Side-chain swaps in a minibinder against carboxymethylenebutenolidase

The target is a bacterial carboxymethylenebutenolidase.

Target sequence: MRRTLLSSGPVLAVSFLALSASRVPPVDIHAEWVKYANRAGDSVTAYLAYPERPDPAPAMIVIHEIFGLSDWIREVTEDLAEAGYVAIAPDLLSRRGGTAAQEDARRAISGLPPDSITVDLDGAFEYLRSLKAVRGDAIGVIGFCWGGGQSFRYATNNPRLRAAVVCYGPAPDLATVGRISAPVLGVYAENDARINANLPDVERAMREAGKTFRHTIYPGTGHGFLRTRNQPSQADRAWQDILAFLKERLGG

Starting binder: MKTFAERIYERLSRNYPDDFPEEELEEKAEEFREKGIPNIPEDVDPDDLSDEQVDFLYDAAQMEGII

The two are predicted to dock like this:
Amino acid sequence: MRRTLLSSGPVLAVSFLALSASRVPPVDIHAEWVKYANRAGDSVTAYLAYPERPDPAPAMIVIHEIFGLSDWIREVTEDLAEAGYVAIAPDLLSRRGGTAAQEDARRAISGLPPDSITVDLDGAFEYLRSLKAVRGDAIGVIGFCWGGGQSFRYATNNPRLRAAVVCYGPAPDLATVGRISAPVLGVYAENDARINANLPDVERAMREAGKTFRHTIYPGTGHGFLRTRNQPSQADRAWQDILAFLKERLGG
Amino acid sequence: MKTFAERIYERLSRNYPDDFPEEELEEKAEEFREKGIPNIPEDVDPDDLSDEQVDFLYDAAQMEGII
């Protein structure tokens, strides 16, 4: 995982890294653990990463997999910060003592009531809007696997989102897609038959509701390929497609 | 008599026979046990699981590389 703190001082005589004459100065990022209150008064622990920049940034909520707030999700959160976003990854197991306290995070995740997930994500949304560093009208959501489904569902529950990214996740109840305001980008693995079998119905429901749904199925990839990288070039392509979509919809 | 893990496999196979072929039951049920998938209380009858619960087990099997 890359956390970059770079000095912008002139290199001197020394070192060889005259780097990349072709690059603008690298983006420094910062990362920290924070807590916010949801509207029920519960404390939610989250990983926050953000770029060092002079103007307010667009922001992203990052929704974890069935493993909880893992090292990989923190890496994704930092990668979004390197791309210019204020990114927050809530630990959705916070009411149960957090991911690290679980004997089996998968069991704990399977028991989360859907409404409690919405309450915690709304808390993250309001926390981001409270930050001076965030453009409060430019907030999106992204999620992976189980969290991809939660990203899609959250788009039905928050009409103020400006973008939603669904990575190999199931659709919500299709009767609810008429509530979605955000454009939705779907990122899907070729070898993921259960998820992909529903895509024609998702496309139809979104189109009939007048909503934007764009998606790509990445060749040679399996479920979870952004984390496993069994096809590294396709994982890189998918990440760049995600960043392009976010730039288009949230600005940069 | 089938173990709890074998009954879970059969429930998955009912919804998703191509991904959980019946001939692989013994091998895959043992992988479920080894990986702790699913961590469902044994007093739950697998035949009573909802389709949504079965889909969560499907996801867990994929994320652990069993399928």

Every structure and binding change described here is a computational prediction, not a laboratory observation.

The first variant carries p.Gln62Tyr in the binder's third helix, where the glutamine hydrogen-bonds to target Asp192 and rests against His223. In the prediction, this swap seems to hurt binding badly. No reliable bound arrangement emerges, perhaps because the bulky ring cannot reproduce the amide's fit.

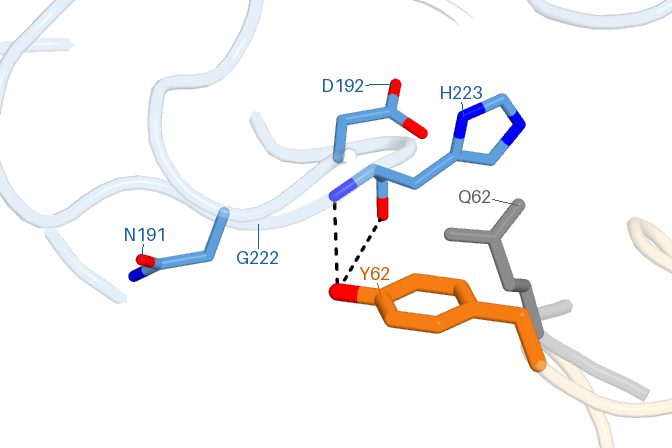
Binder p.Gln62Tyr near target Asp192 and His223, with the old side chain gray, the new one orange and target residues blue. Throughout, dashed lines are the polar contacts of just the one model drawn; the text counts only contacts that most of the models share.

The next variant pairs p.Asp55Val with p.Glu64Arg in the same helix. The original acids form salt bridges with target Arg194 and Arg106, respectively. With these swaps, the binder is expected to bind far less tightly. Its placement becomes uncertain, plausibly because both bridges are sacrificed and a positive charge is introduced near Arg106.

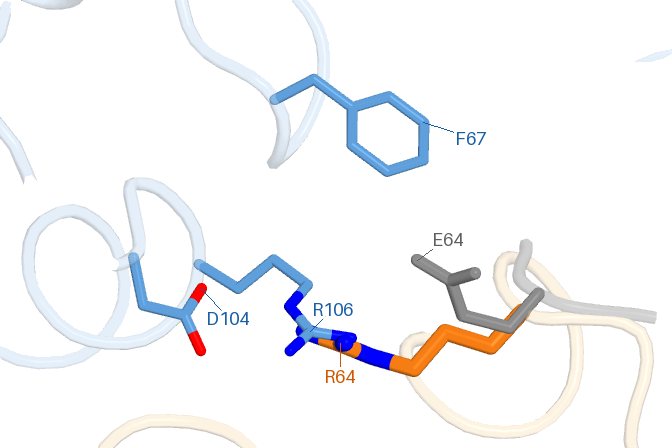
Binder p.Glu64Arg, overlaid on the earlier pose, near target Phe67, Asp104 and Arg106.

Also in the third helix, p.Phe56Ile replaces a ring that touches target Ile66, Arg106, Ile109, Ser110 and Trp146. This variant outperforms the starting design in predicted binding and becomes the current lead. The smaller isoleucine keeps only Ile109, Ser110 and Trp146, while binder Asn39 gains contact with target Arg106 and binder Met63 leaves target His223. These contacts do not readily explain the gain.

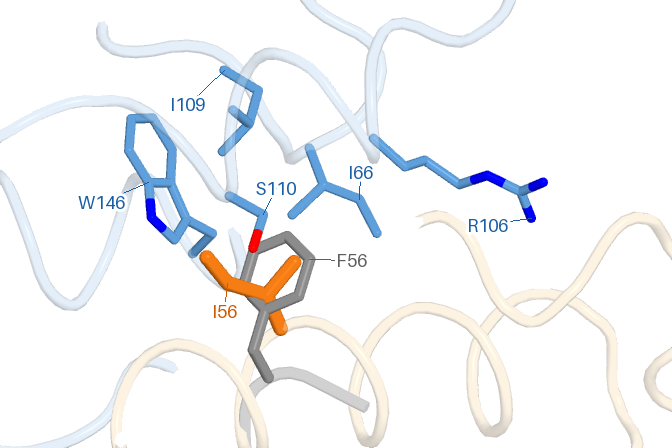
Binder p.Phe56Ile among target Ile66, Arg106, Ile109, Ser110 and Trp146.

On that lead, p.Ile40Leu alters a loop residue grazing target Arg107 and Ser110, and p.Met63Glu alters a third-helix residue nestled against target Glu65, Ile66, Phe67 and Cys145. As modelled, the pair appears to compromise binding severely. No dependable pose results; a carboxylate probably suits this partly hydrophobic site poorly, especially beside Glu65.

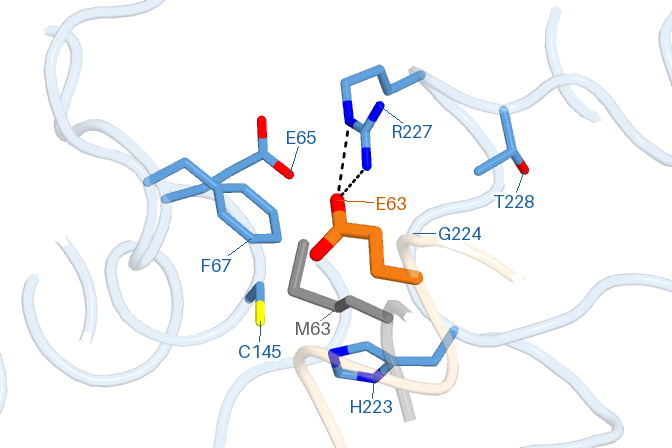
Binder p.Met63Glu near target Glu65, Phe67, Cys145 and Arg227.

Two third-helix swaps follow, p.Glu52Arg and p.Ile56Val. The glutamate forms a salt bridge with target Arg153, and the isoleucine touches target Ile109, Ser110 and Trp146. Together they seem to hurt predicted binding greatly. The binder cannot be placed with confidence, and either charge repulsion or reduced hydrophobic packing could be responsible.

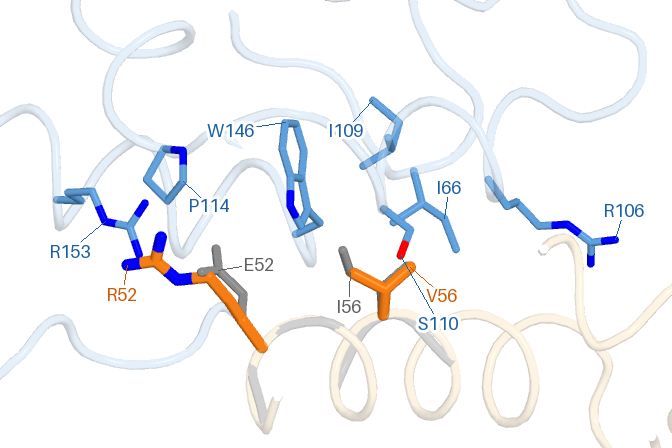
Binder p.Glu52Arg and p.Ile56Val, overlaid on the earlier pose, near target Ile109, Trp146 and Arg153.

Another variant combines p.Lys35Asp, at a second-helix residue that brushes target Arg106, with p.Tyr58Asp, at a third-helix ring lying against target Arg194. It is expected to bind much less tightly than the current lead. No trustworthy pose is available, but the result suggests that simply adding acids near these arginines is not enough.

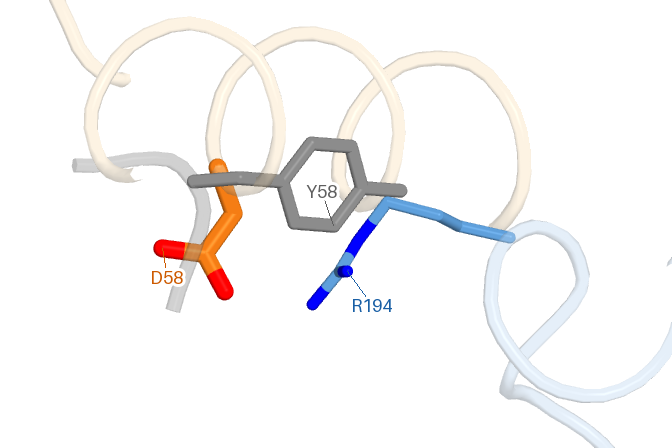
Binder p.Tyr58Asp beside target Arg194.

Next, p.Tyr16Arg accompanies p.Gln62Tyr. The binder's loop residue Tyr16 leans on target Arg194, while its Gln62 engages target Asp192 and His223. This variant falls far short of the current lead in computed binding. Its pose is unresolved. The swap at 62 was already damaging alone, and an arginine facing Arg194 may add repulsion.

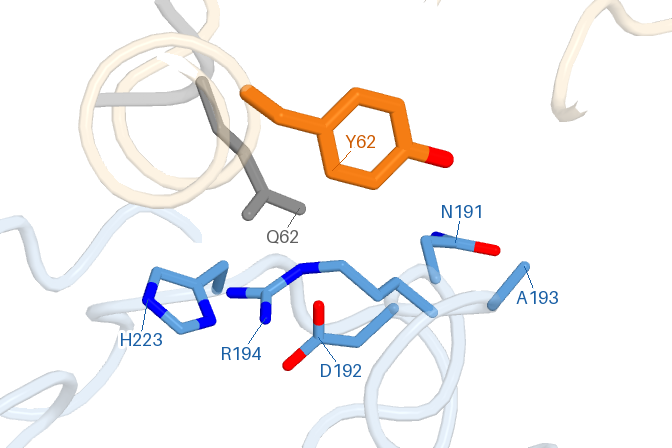
Binder p.Gln62Tyr, overlaid on the earlier pose, near target Asp192, Arg194 and His223.

The loop swaps p.Gly36Asp and p.Pro41Tyr come together. The glycine makes a backbone hydrogen bond to target Arg106, and the proline only skims target Arg107. In the model, the pair appears to boost binding, and both join Ile56 in the current lead. Binder Asp36 keeps the backbone bond, Tyr41 packs against and hydrogen-bonds to target Ser110, and binder Ile40 reaches target Arg106. This loop grip may outweigh the packing lost between binder Asn39 and target Arg106, and between binder Ile56 and target Ile109 and Trp146.

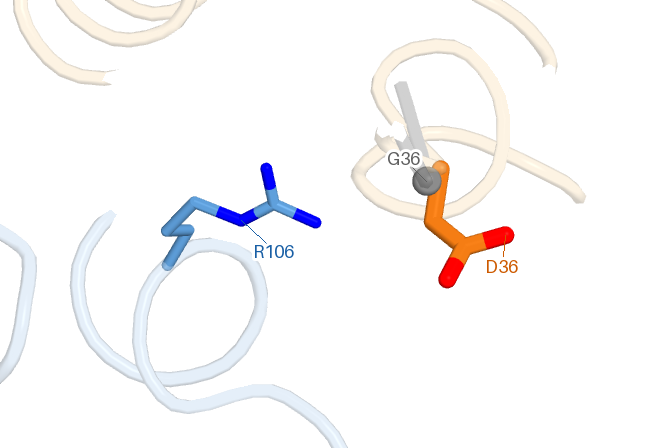
Binder p.Gly36Asp beside target Arg106.

The following variant carries p.Asp36Gly and p.Gln62Val, changing the residue whose backbone bonds to target Arg106 and the one that engages target Asp192 and His223. The combination seems to hurt modelled binding sharply. The valine retains His223 but cannot hydrogen-bond to Asp192, the glycine makes only faint contact, and binder Tyr41 loses its bond to target Ser110. These missing polar links probably contribute.

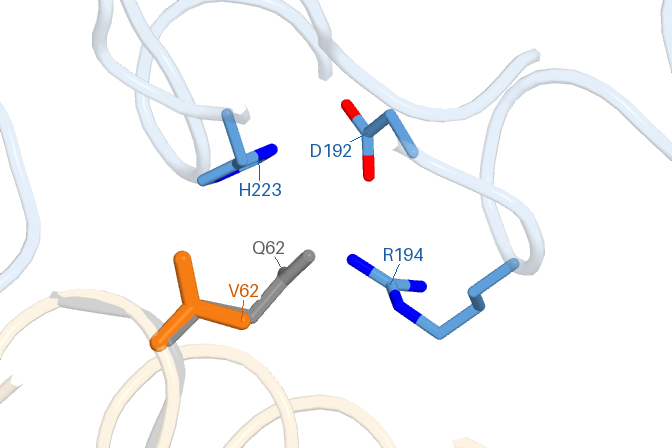
Binder p.Gln62Val near target Asp192, Arg194 and His223.

Then p.Asp36Gly is tried alone, again at the backbone contact with target Arg106. The binder is expected to bind less tightly. That bond survives and binder Met63 regains target His223, but target Ser110 loses its hydrogen bond with binder Tyr41 and its packing with binder Ile56. Aspartate may therefore help position the loop in this background. The drop is milder than the preceding one, suggesting that valine at 62 carries its own cost.

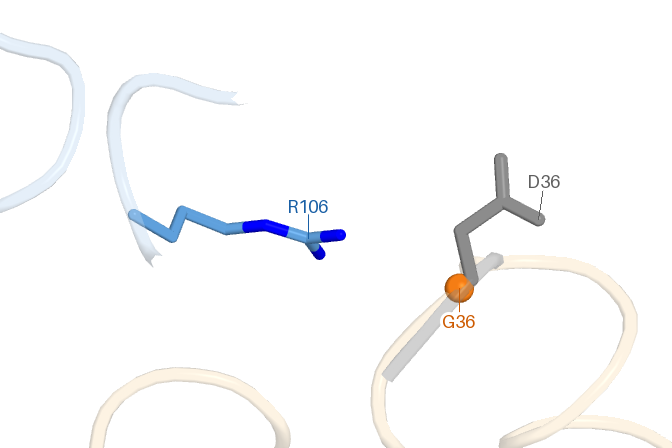
Binder p.Asp36Gly beside target Arg106.

The swaps p.Tyr41Leu and p.Asp59Asn change the loop's partner for target Ser110 and a third-helix acid that touches target Cys145 and forms a salt bridge with Arg194. This variant greatly underperforms the current lead in predicted binding. Both new side chains make only glancing contact, and binder Asp36 sits near the like-charged target Asp104. Losing the bridge, the tyrosine contacts or both could explain it.

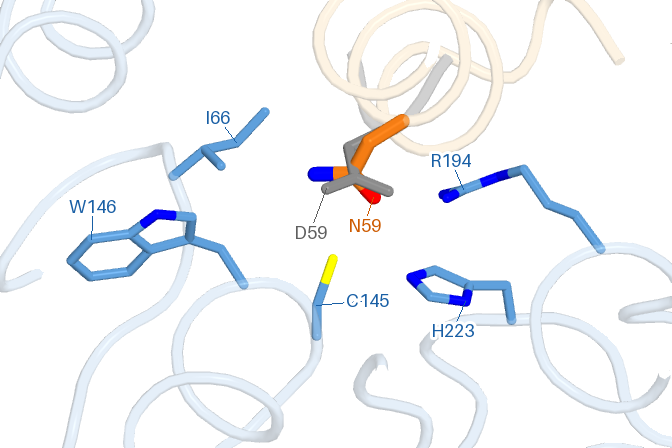
Binder p.Asp59Asn near target Cys145, Trp146 and Arg194.

In the third helix, p.Tyr58Phe and p.Met63Glu alter the ring on target Arg194 and the methionine against target Glu65, Ile66, Phe67 and Cys145. By the calculation, they appear to compromise binding heavily. The phenylalanine still meets Arg194. The glutamate keeps the methionine's neighbours and gains a salt bridge to target Arg227, but repulsion from Glu65 likely outweighs it. Target Ser110 also loses its bond with binder Tyr41 and its packing with binder Ile56.

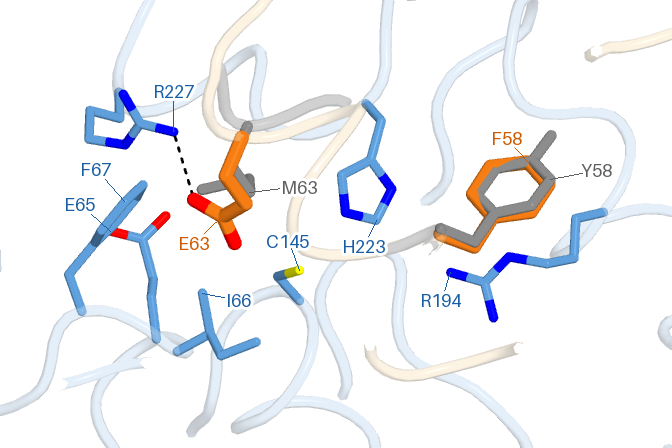
Binder p.Met63Glu and p.Tyr58Phe near target Glu65, Phe67, Arg194 and Arg227.

Next, p.Asp36Glu joins p.Tyr58Phe, at the backbone contact with target Arg106 and the ring contact with target Arg194, respectively. These swaps seem very harmful to predicted binding. The glutamate forms a salt bridge with Arg106, and binder Asn15 bonds to the target backbone at Asp192 and Ala193. However, binder Phe58 and Tyr16 disengage from Arg194, and binder Lys35 and Tyr41 lose hydrogen bonds. The binder may shift into a poorer overall fit.

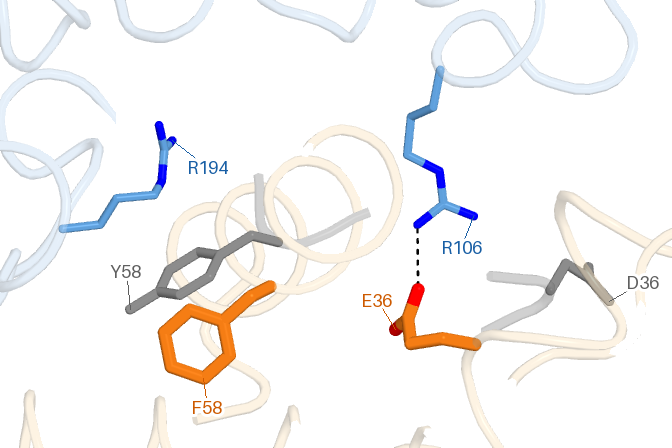
Binder p.Asp36Glu and p.Tyr58Phe with target Arg106 and Arg194.

Another variant combines p.Asp36Gly with p.Ile56Phe. In the current lead, the aspartate's backbone bonds to target Arg106 and the isoleucine packs only against target Ser110. With both swaps, the binder is expected to bind far more tightly, and it becomes the current lead. The glycine keeps the backbone bond, and the ring spans target Ile66, Arg106, Ile109, Ser110 and Trp146. Binder Asp55 and Met63 gain packing against target Arg194 and His223, respectively, though binder Tyr41 loses its hydrogen bond. Since p.Asp36Gly alone was unfavorable, the gain points to phenylalanine, probably through fuller coverage of this patch.

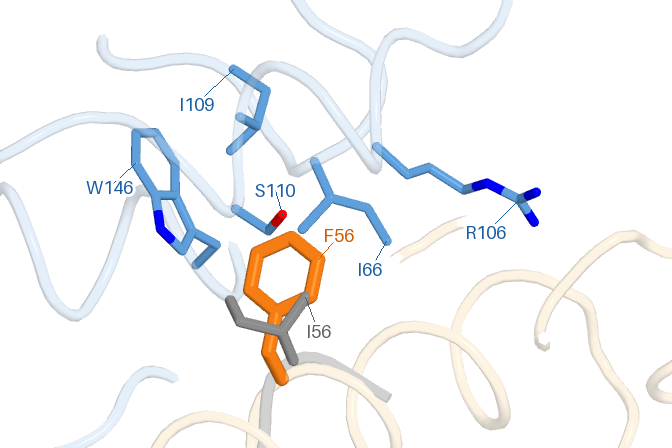
Binder p.Ile56Phe among target Ile66, Arg106, Ile109, Ser110 and Trp146.

The swaps p.Phe56Glu and p.Met63Arg replace that ring and the methionine, which now touches target Glu65, Ile66, Phe67, Cys145 and His223 and makes a backbone hydrogen bond to Arg227. This variant trails the current lead by a wide margin in computed binding. No convincing pose remains, plausibly because burying charges at these partly nonpolar sites is costly.

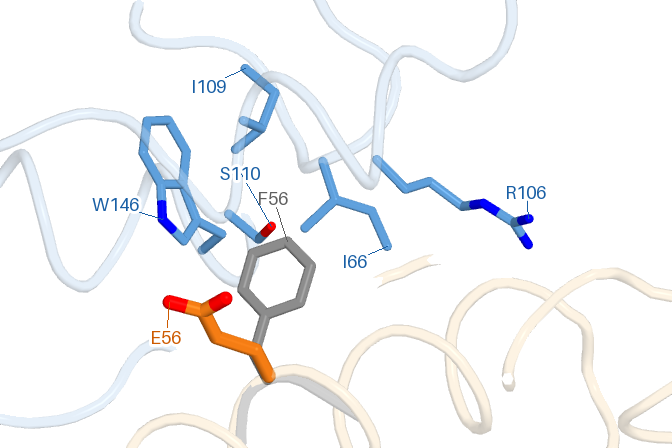
Binder p.Phe56Glu, overlaid on the earlier pose, near target Ile66, Arg106, Ile109 and Trp146.

The best design overall is: MKTFAERIYERLSRNYPDDFPEEELEEKAEEFREKGIPNIYEDVDPDDLSDEQVDFLYDAAQMEGII

It differs from the start only by p.Pro41Tyr, yet is predicted to bind far better, with a confidently modelled interface.

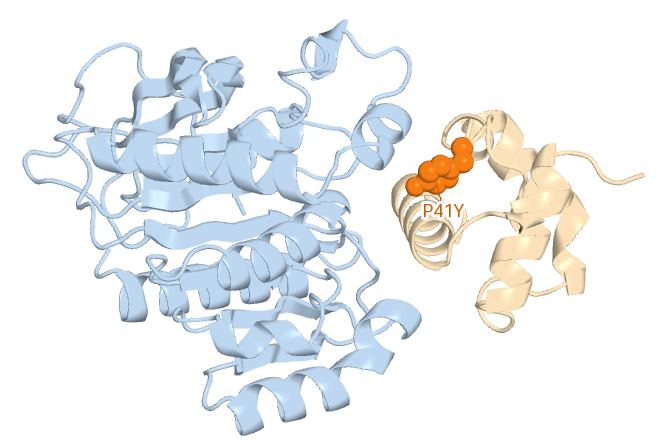
The whole final complex, with the target pale blue, the binder pale orange and the p.Pro41Tyr side chain as orange spheres.

The predictions favor a third helix with hydrophobic anchors: Phe56 against target Ile66, Ile109 and Trp146, and Met63 against target Phe67 and Cys145. The preference at 56 depends on the loop, since isoleucine does better with binder Pro41 and phenylalanine with Tyr41. Around these anchors, the favored binder offers Gln62 to target Asp192, the acids Asp55 and Asp59 and the rings Tyr16 and Tyr58 to target Arg194, and Glu64 to target Arg106. Its loop lays Tyr41 on target Ser110, makes backbone bonds to target Arg106 and Arg107, and pairs its own Glu42 and Asp43 with Arg107.

The predictions disfavor tyrosine, and probably valine, at binder position 62. They also argue against charges at 56 or 63, removing the acids that face target arginines, and replacing the tyrosines around target Arg194, though these warnings rest on paired swaps whose individual effects remain unknown.